# Antibody Fv design against ferrous iron transport protein A

A histidine flanked by a leucine and an arginine marked the strand at the center of this site on ferrous iron transport protein A from Actinomycetes. All structures were modelled, and each effect on binding was a computed judgment of the predicted interface, not a measurement.

Target: MGLWLGKPMRHTLQCMDADASTLAALPVGSRAVIETPLLDRARVRRLAELGLRAGTEVLVLHRTAGGGRVIAVQDARIALDRSTLRALPARSLPVGPA

Starting Fv: VH: EVQLQQSGPELVQPGASVKISCKTSGYTFTKYLMHWVKQSHGKSLEWIGGIDPVNGETSYKQSFKDKATLTVDKSSSTAYMELNSLTSEDSAVYYCATDSVDYWGQGTLVTVSA VL: DILLTQSPAILSVSPGERVSFSCRASQSVGYALHWFQQRINGSPRLLIEYGSFSVSGIPSRFSGSGSGTDFTLTINSVESEDIADYYCQQSYSDEETFGSGTKLEIK

Backbone model:
């Protein structure tokens, strides 16, 4: 199920960057918890096999060319393309204690 | 083995332009962004800008927007930085580095003669 | 721009001593803070990435800590080969910045 309800809000759908709702919008160095990917079932299963399922904590690492990013999941680093990043809802977490 | 091989030192007159090359090998050129960094003698490192080799998109530190131009040639796996309208304040060592921050070129000394 | 303030400008220590380098960001950079060593006439060399992640090939005496705005690089037991300048760098924003550096001297 996508979050396409109310598509006439054209400027807000792609400009919700202030309240970052996907991994694509989070800065490098952000901690986040991902939610269920907004992708077809096969790709959701593929991501889950890599450890990327709802509730997974990730760290956003450096960019890759073409708008992708590397993310850290436990001991693994996973490169995701821009389209996948934009389909991964995420809630940012505060940084650790000072 | 990953290598970032920069072009040799440049001695140029004020007002001239120079184009520094950064030839890469040992990794897929289009995997990471390329960054450029300036270091004046005895001073800190200063980020100039970066370029995405897939789509050519650039970002620049504001103070370098009118000074530096970043380009890439995917067919030769080479990144370039052109510096224009050189003054003595542009005399420095210039580095290329990958966005993964693991790999740096050896540096290119640019000296702008008085 | 995100300003990175390194202190002190110069650290002078004896071999075997523990030394710590401070980097303070003008705003939170999350975990996107990295440490570099630069020996005389050398290119920068990555020591620690993302605040505290170890880097392959770097001696275990180097460690990092911190997040947000306050970061520390530590050398547990300084060796003569550690004479260098040390820089922090943030990659949180598209306009990346470096700190002013701390020079390590051995007495």
């Amino acid at each position: 199920m996508g979050l396409w309800l109310g598509k006439p809000m054209r400027h807000t759908l792609q400009c919700m960057d202030a309240d970052a709702s996907t991994l694509a919008a989070l800065p490098v160095g952000s901690r986040a918890v991902i939610e269920t990917p907004l992708l077809d079932r096969a790709r959701v299963r593929r991501l889950a096999e890599l450890g990327l399922r709802a509730g997974t904590e990730v760290l956003v690492l450096h960019r890759t060319a073409g708008g992708g990013r590397v993310i850290a999941v436990q001991d693994a680093r996973i490169a995701l393309d821009r389209s996948t990043l934009r389909a991964l809802p995420a809630r940012s977490l505060p940084v650790g204690p000072a | 083995e990953v290598q970032l091989q920069q072009s040799g030192p440049e001695l140029v007159q004020p007002g001239a332009s120079v184009k520094i090359s950064c030839k890469t090998s040992g990794y897929t050129f289009t995997k990471y962004l390329m960054h450029w960094v300036k270091q004046s003698h005895g001073k800190s490192l200063e980020w100039i800008g970066g370029i995405d080799p897939v789509n050519g998109e650039t970002s620049y530190k504001q103070s370098f927007k009118d000074k530096a131009t970043l380009t890439v040639d995917k067919s030769s796996s080479t990144a370039y930085m052109e510096l224009n309208s050189l003054t003595s304040e542009d005399s420095a060592v210039y580095y290329c580095a990958t966005d993964s921050v693991d790999y740096w070129g050896q540096g290119t000394l640019v000296t702008v003669s008085a | 721009d995100i300003l990175l303030t390194q202190s002190p400008a110069i650290l002078s220590v004896s071999p075997g001593e523990r030394v710590s380098f401070s980097c303070r960001a003008s705003q939170s950079v999350g975990y996107a803070l990295h440490w570099f060593q630069q020996r005389i006439n050398g290119s920068p060399r990555l020591l620690i990435e993302y605040g505290s992640f170890s880097v392959s090939g770097i001696p275990s005496r180097f460690s990092g800590s911190g997040s947000g705005t306050d970061f520390t690089l530590t050398i547990n037991s300084v060796e003569s080969e550690d004479i260098a300048d040390y820089y922090c760098q943030q990659s949180y924003s598209d306009e990346e910045t470096f700190g002013s550096g701390t020079k390590l001297e051995i007495k």

Numbering runs sequentially along each chain. Antibody residues carry VH or VL, and unprefixed residues belong to the target. Initially, VH covered H62 through G66, while VL reached P27 through R31, L59 through H62, R77 and the C-terminal tail. Each step was compared with the reference, the best design up to then.

## Step 1: VL F53W and VL Y92N

This pair left predicted binding about unchanged and was not kept. In CDR-L2, the larger tryptophan extended packing from L59 to L61, A72 and R77. In CDR-L3, asparagine traded packing on P27 for a hydrogen bond to the V28 backbone. VL Y31 lost its bond to G96, so gains and losses may have cancelled.

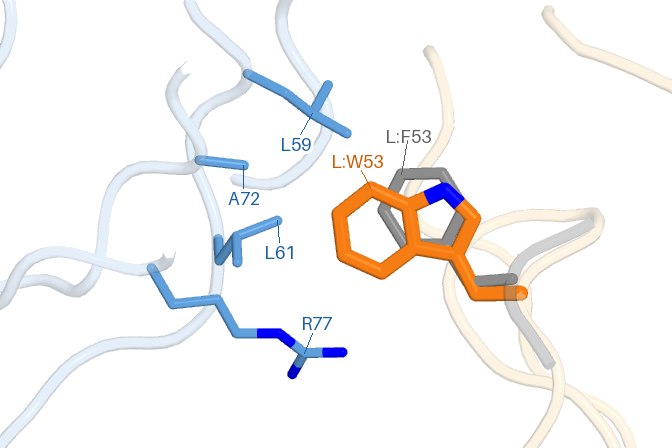
VL F53W beside L59, L61, A72 and R77, with the old side chain gray, the new one orange and target residues blue. These views use one predicted model apiece and draw its polar contacts as dashes; the text follows the consensus of the predictions, so the two can differ.

## Step 2: VL E49S and VL Y50H

The predicted effect was negative, and the starting design remained the reference. Serine at framework position VL 49 gave up the salt bridge to R77. Histidine in CDR-L2 still packed on L61, but hydrogen-bonded to that residue's backbone instead of the H62 backbone. Either change could have been responsible.

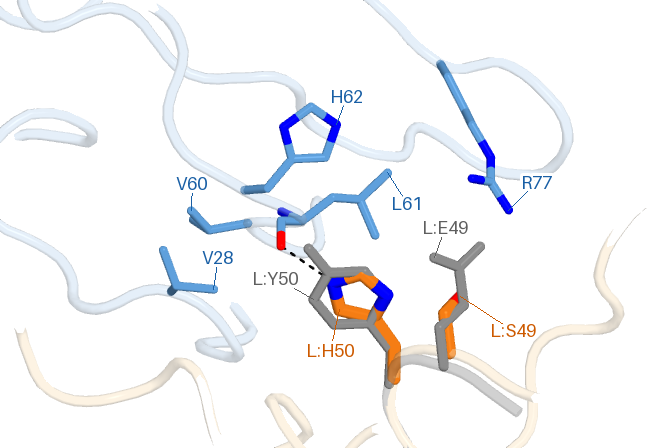
VL E49S and VL Y50H with L61, H62 and R77.

## Step 3: VL G30A and VL S91D

These substitutions were predicted to boost binding and formed the new reference. Alanine in CDR-L1 grazed S30 as well as G29 and V95, while aspartate in CDR-L3 packed on V28, which serine had only brushed. A snugger fit was plausible, and replacing glycine may have stiffened the loop.

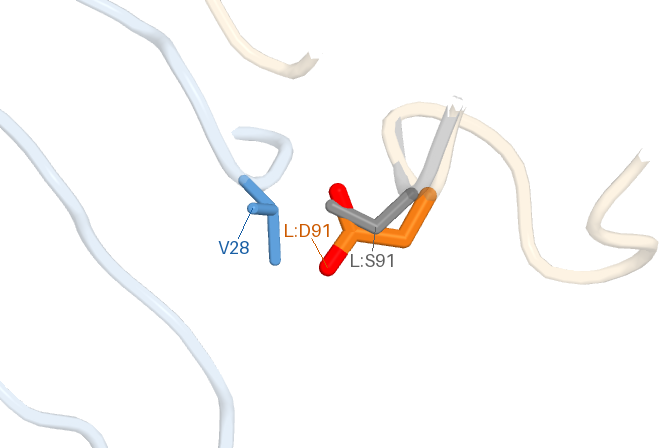
VL S91D next to V28.

## Step 4: VL A32S and VL Y92H

The variant underperformed badly in silico and was dropped. Serine in CDR-L1 still packed on V28, and histidine kept P27 while adding a hydrogen bond to the V28 backbone. However, VL Y31 stopped packing on G29, and VL D91 on V28. A hydroxyl may have suited the nonpolar valine poorly, though it was not tested alone.

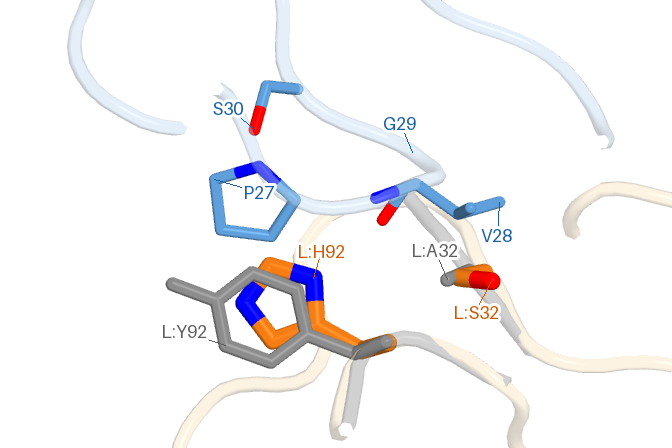
VL A32S and VL Y92H with P27, V28, G29 and S30.

## Step 5: VH Y32F and VL Y92I

A much weaker binder was expected from this pair, so the reference stood. Phenylalanine in CDR-H1 still packed on H62, and isoleucine on P27, but the pose shifted and VL D91 lost its packing on V28. The local contacts did not explain so large a drop.

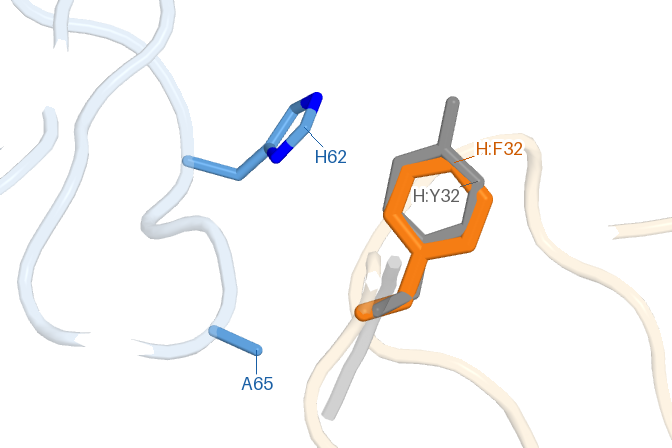
VH Y32F near H62 and A65.

## Step 6: VL D91N and VL E95I

These CDR-L3 changes were computed to be favorable and were carried forward. The pose shifted, and asparagine exchanged packing on V28 for a backbone hydrogen bond to R63. VL 95 had no stable target contact before or after. Removing the negative charges may have let the loop settle differently, but neither substitution could be credited alone.

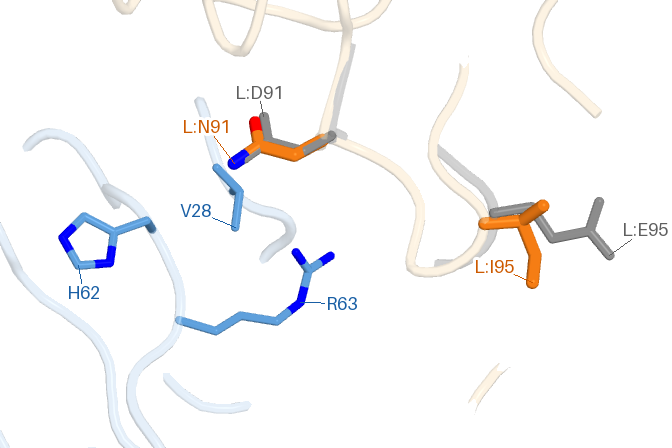
VL D91N and VL E95I with V28, H62 and R63.

## Step 7: VL Y31R and VL Y92R

The arginines were predicted to diminish binding and were discarded. In CDR-L1, VL R31 kept the backbone pairing with G29 and packing on G29 and L59. It reached A98 but lost the tyrosine's contacts with target R31 and G96. VL R92 stayed on P27 and added hydrogen bonds to S30 and the V28 backbone. These evidently did not compensate, perhaps because positive charge was unwelcome near target R31.

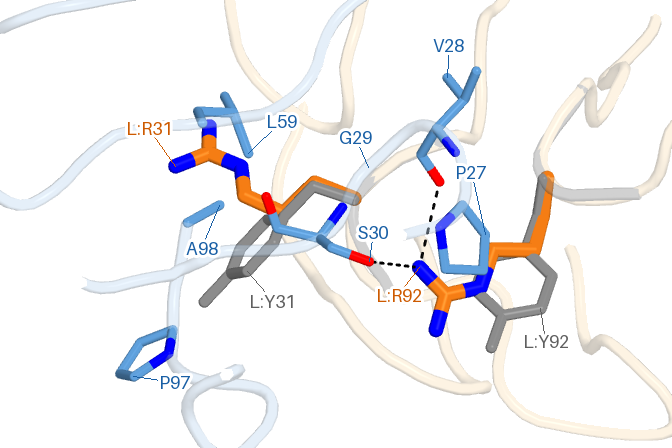
VL Y31R and VL Y92R with P27 through S30, L59 and A98.

## Step 8: VH L33Y and VL A32G

This combination was computed to be unfavorable and was set aside. Tyrosine in CDR-H1 added A65 to the leucine's packing on R63 and T64. Glycine, lacking alanine's methyl group, only skimmed V28 and G29. VL A30 also lost its packing on G29, and VL N91 its bond to R63, suggesting that a looser VL fit outweighed the added VH contact.

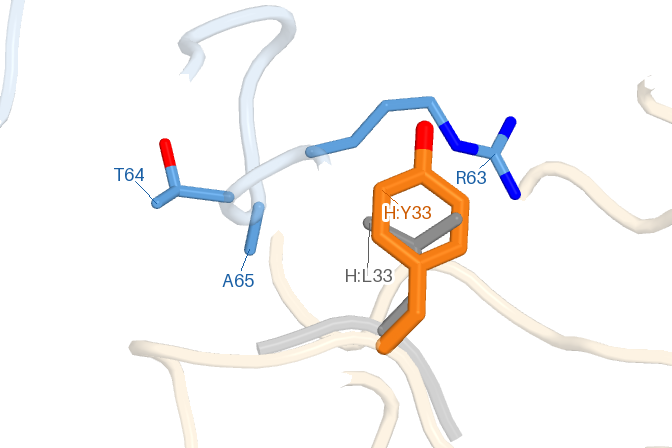
VH L33Y against R63, T64 and A65.

## Step 9: VH K31R and VH D99I

The pair outperformed the reference in silico and replaced it. Arginine in CDR-H1 preserved the backbone pairing with A65. Isoleucine in CDR-H3 gave up aspartate's hydrogen bond to the R63 backbone and made no lasting target contact. Neighboring VH S100 gained a hydrogen bond to H62, while VH L33 came off R63 and T64. The benefit may have been indirect, through a resettled CDR-H3.

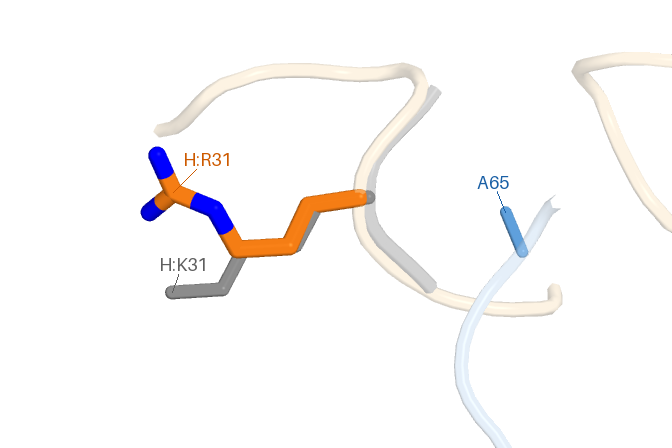
VH K31R beside A65.

## Step 10: VH D52I and VL Y50L

Here the predicted effect was strongly negative, and the reference was retained. The CDR-H2 aspartate had packed on A65 and bonded to the G66 backbone, while the tyrosine had packed on L61 and bonded to the H62 backbone. The variant could not be placed reliably, so its contacts were unknown, but neither new side chain could form hydrogen bonds.

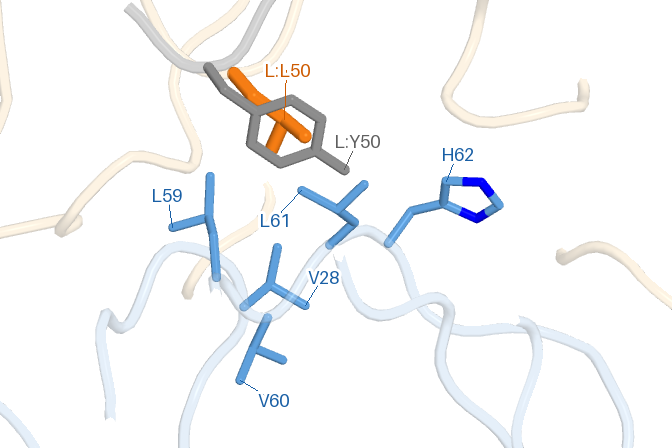
VL Y50L laid onto the earlier design's pose, with L59 through H62.

## Step 11: VL Y50L and VL Y92L

The leucines were computed to be highly unfavorable and were not adopted. VL L50 packed on L59 and L61 without the H62 bond, and VL L92 only grazed P27, V28 and R63. VH Y32 gained T64, but VL A30 lost its packing on G29, and VL Y31 lost its G29 backbone pairing and L59 packing. The tyrosines may have helped hold CDR-L1 in position.

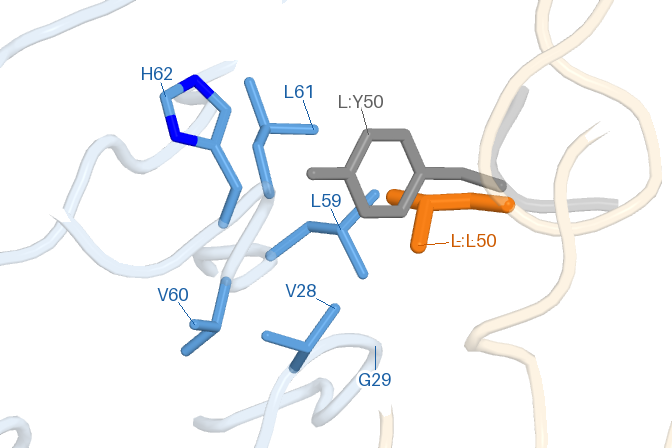
VL Y50L with V28, G29, L59, L61 and H62.

## Step 12: VL A32G and VL Y50R

Binding was predicted to diminish sharply, leaving the reference in place. Glycine again loosened contact with V28. Arginine packed on L59 and L61 but lost the H62 bond and sat near R77, where repulsion was likely. VL F53 came off L59. R63 lost a backbone hydrogen bond with VL S93 and a salt bridge with VL E96, though it gained contacts with VL Y92 and VH L33.

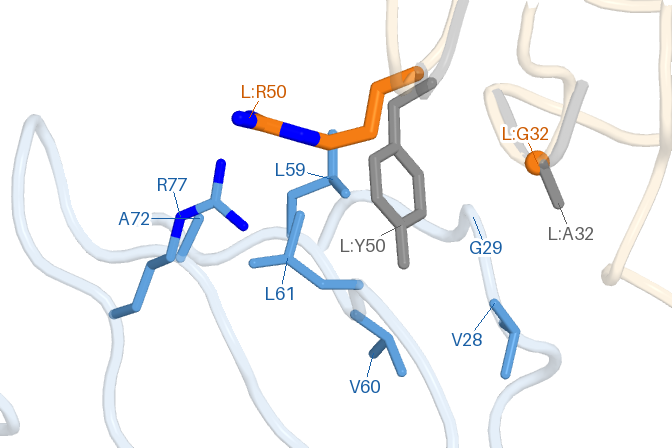
VL A32G and VL Y50R with V28, L59, L61 and R77.

## Step 13: VH P53M and VL E49Y

This variant was expected to be a far weaker binder and was rejected. Methionine in CDR-H2 only brushed A65, where proline had packed, and tyrosine made glancing contact with R77 in place of the salt bridge. VL Y50 gained V28 and G29, but VH S100 lost its bond to H62, and R63 again swapped VL S93 and VL E96 for VL Y92. Losing proline's rigidity or glutamate's charge could each have contributed.

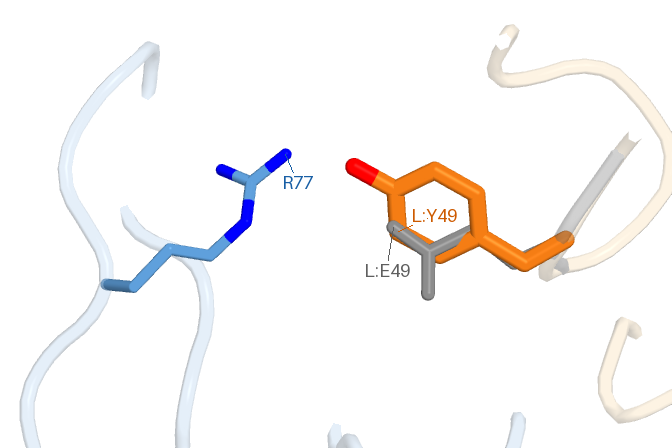
VL E49Y beside R77.

## Step 14: VH V54I and VL D94S

The predicted effect was roughly neutral, and the reference stayed. Isoleucine in CDR-H2 kept A65 but lost G66. Serine in CDR-L3 gave up a salt bridge to R63, while VL Y92 gained a backbone hydrogen bond to that arginine. This bridge appeared dispensable, perhaps because R63 had other partners.

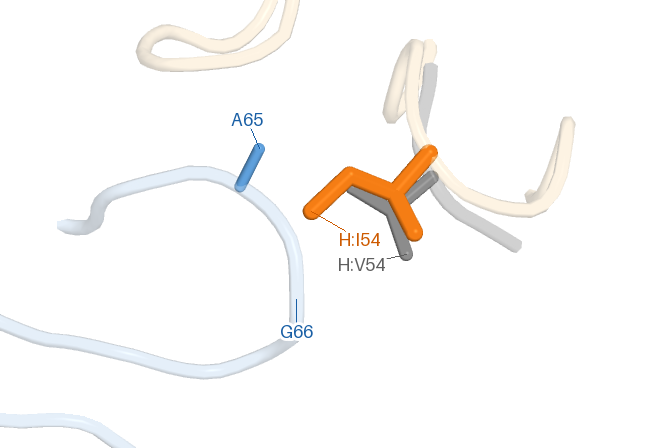
VH V54I with A65 and G66.

## Step 15: VL F53L and VL D94T

These substitutions performed about level with the reference in silico and were not kept. Leucine only grazed L59 and R77, and VL Y31 also lost its packing on L59. Threonine packed on R63 in place of the salt bridge. As in steps 1 and 14, both positions seemed tolerant.

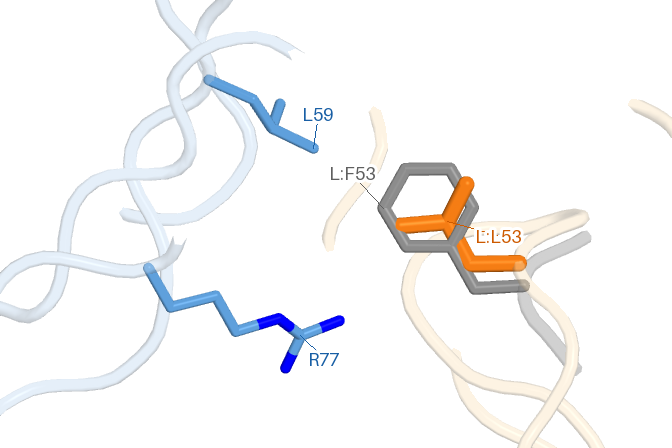
VL F53L with L59 and R77.

## What the predictions favored

The best design came from step 9 and carried VH K31R, VH D99I, VL G30A, VL S91N (by way of aspartate) and VL E95I. Its interface was modelled with confidence, and it was expected to be a much stronger binder than the start.

Final Fv: VH: EVQLQQSGPELVQPGASVKISCKTSGYTFTRYLMHWVKQSHGKSLEWIGGIDPVNGETSYKQSFKDKATLTVDKSSSTAYMELNSLTSEDSAVYYCATISVDYWGQGTLVTVSA VL: DILLTQSPAILSVSPGERVSFSCRASQSVAYALHWFQQRINGSPRLLIEYGSFSVSGIPSRFSGSGSGTDFTLTINSVESEDIADYYCQQNYSDIETFGSGTKLEIK

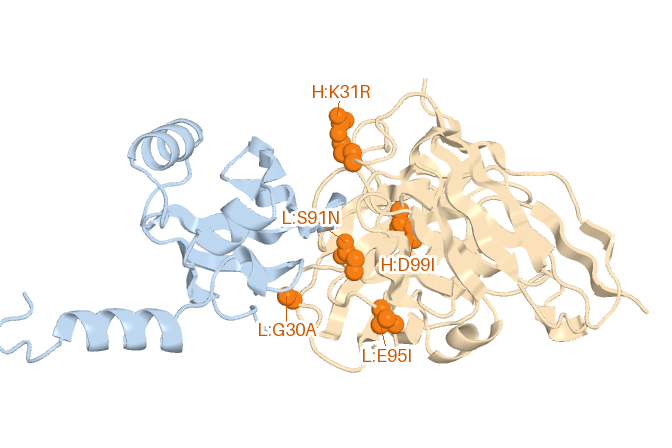
The final complex, with the target pale blue, the Fv pale orange and side chains that differ from the start as orange spheres.

Because substitutions came in pairs, the preferences at individual positions remained inferences. The predictions favored hydrogen bonding to the target's backbone: VL Y31 with G29, VL Y50 with H62, VH R31 with A65 and VH D52 with G66. Around these, they favored alanines at VL 30 and VL 32 against G29 and V28, proline at VH 53 against A65, and VH Y32 and VH S100 against H62. VL Y92 covered P27, and only the pair that put asparagine there matched it.

R77 appeared to want an acidic partner at VL 49. R63 was held by VL N91, VL S93, VL D94 and VL E96, though VL 94 also accepted small neutral polar side chains. VL 53 tolerated hydrophobic residues of different sizes, and the favored design had isoleucine rather than an acid at VH 99 and VL 95.

The predictions argued against replacing VL Y50, VL E49 or VL A32, since every variant that did so fared worse, and against placing arginine near R77 or target R31.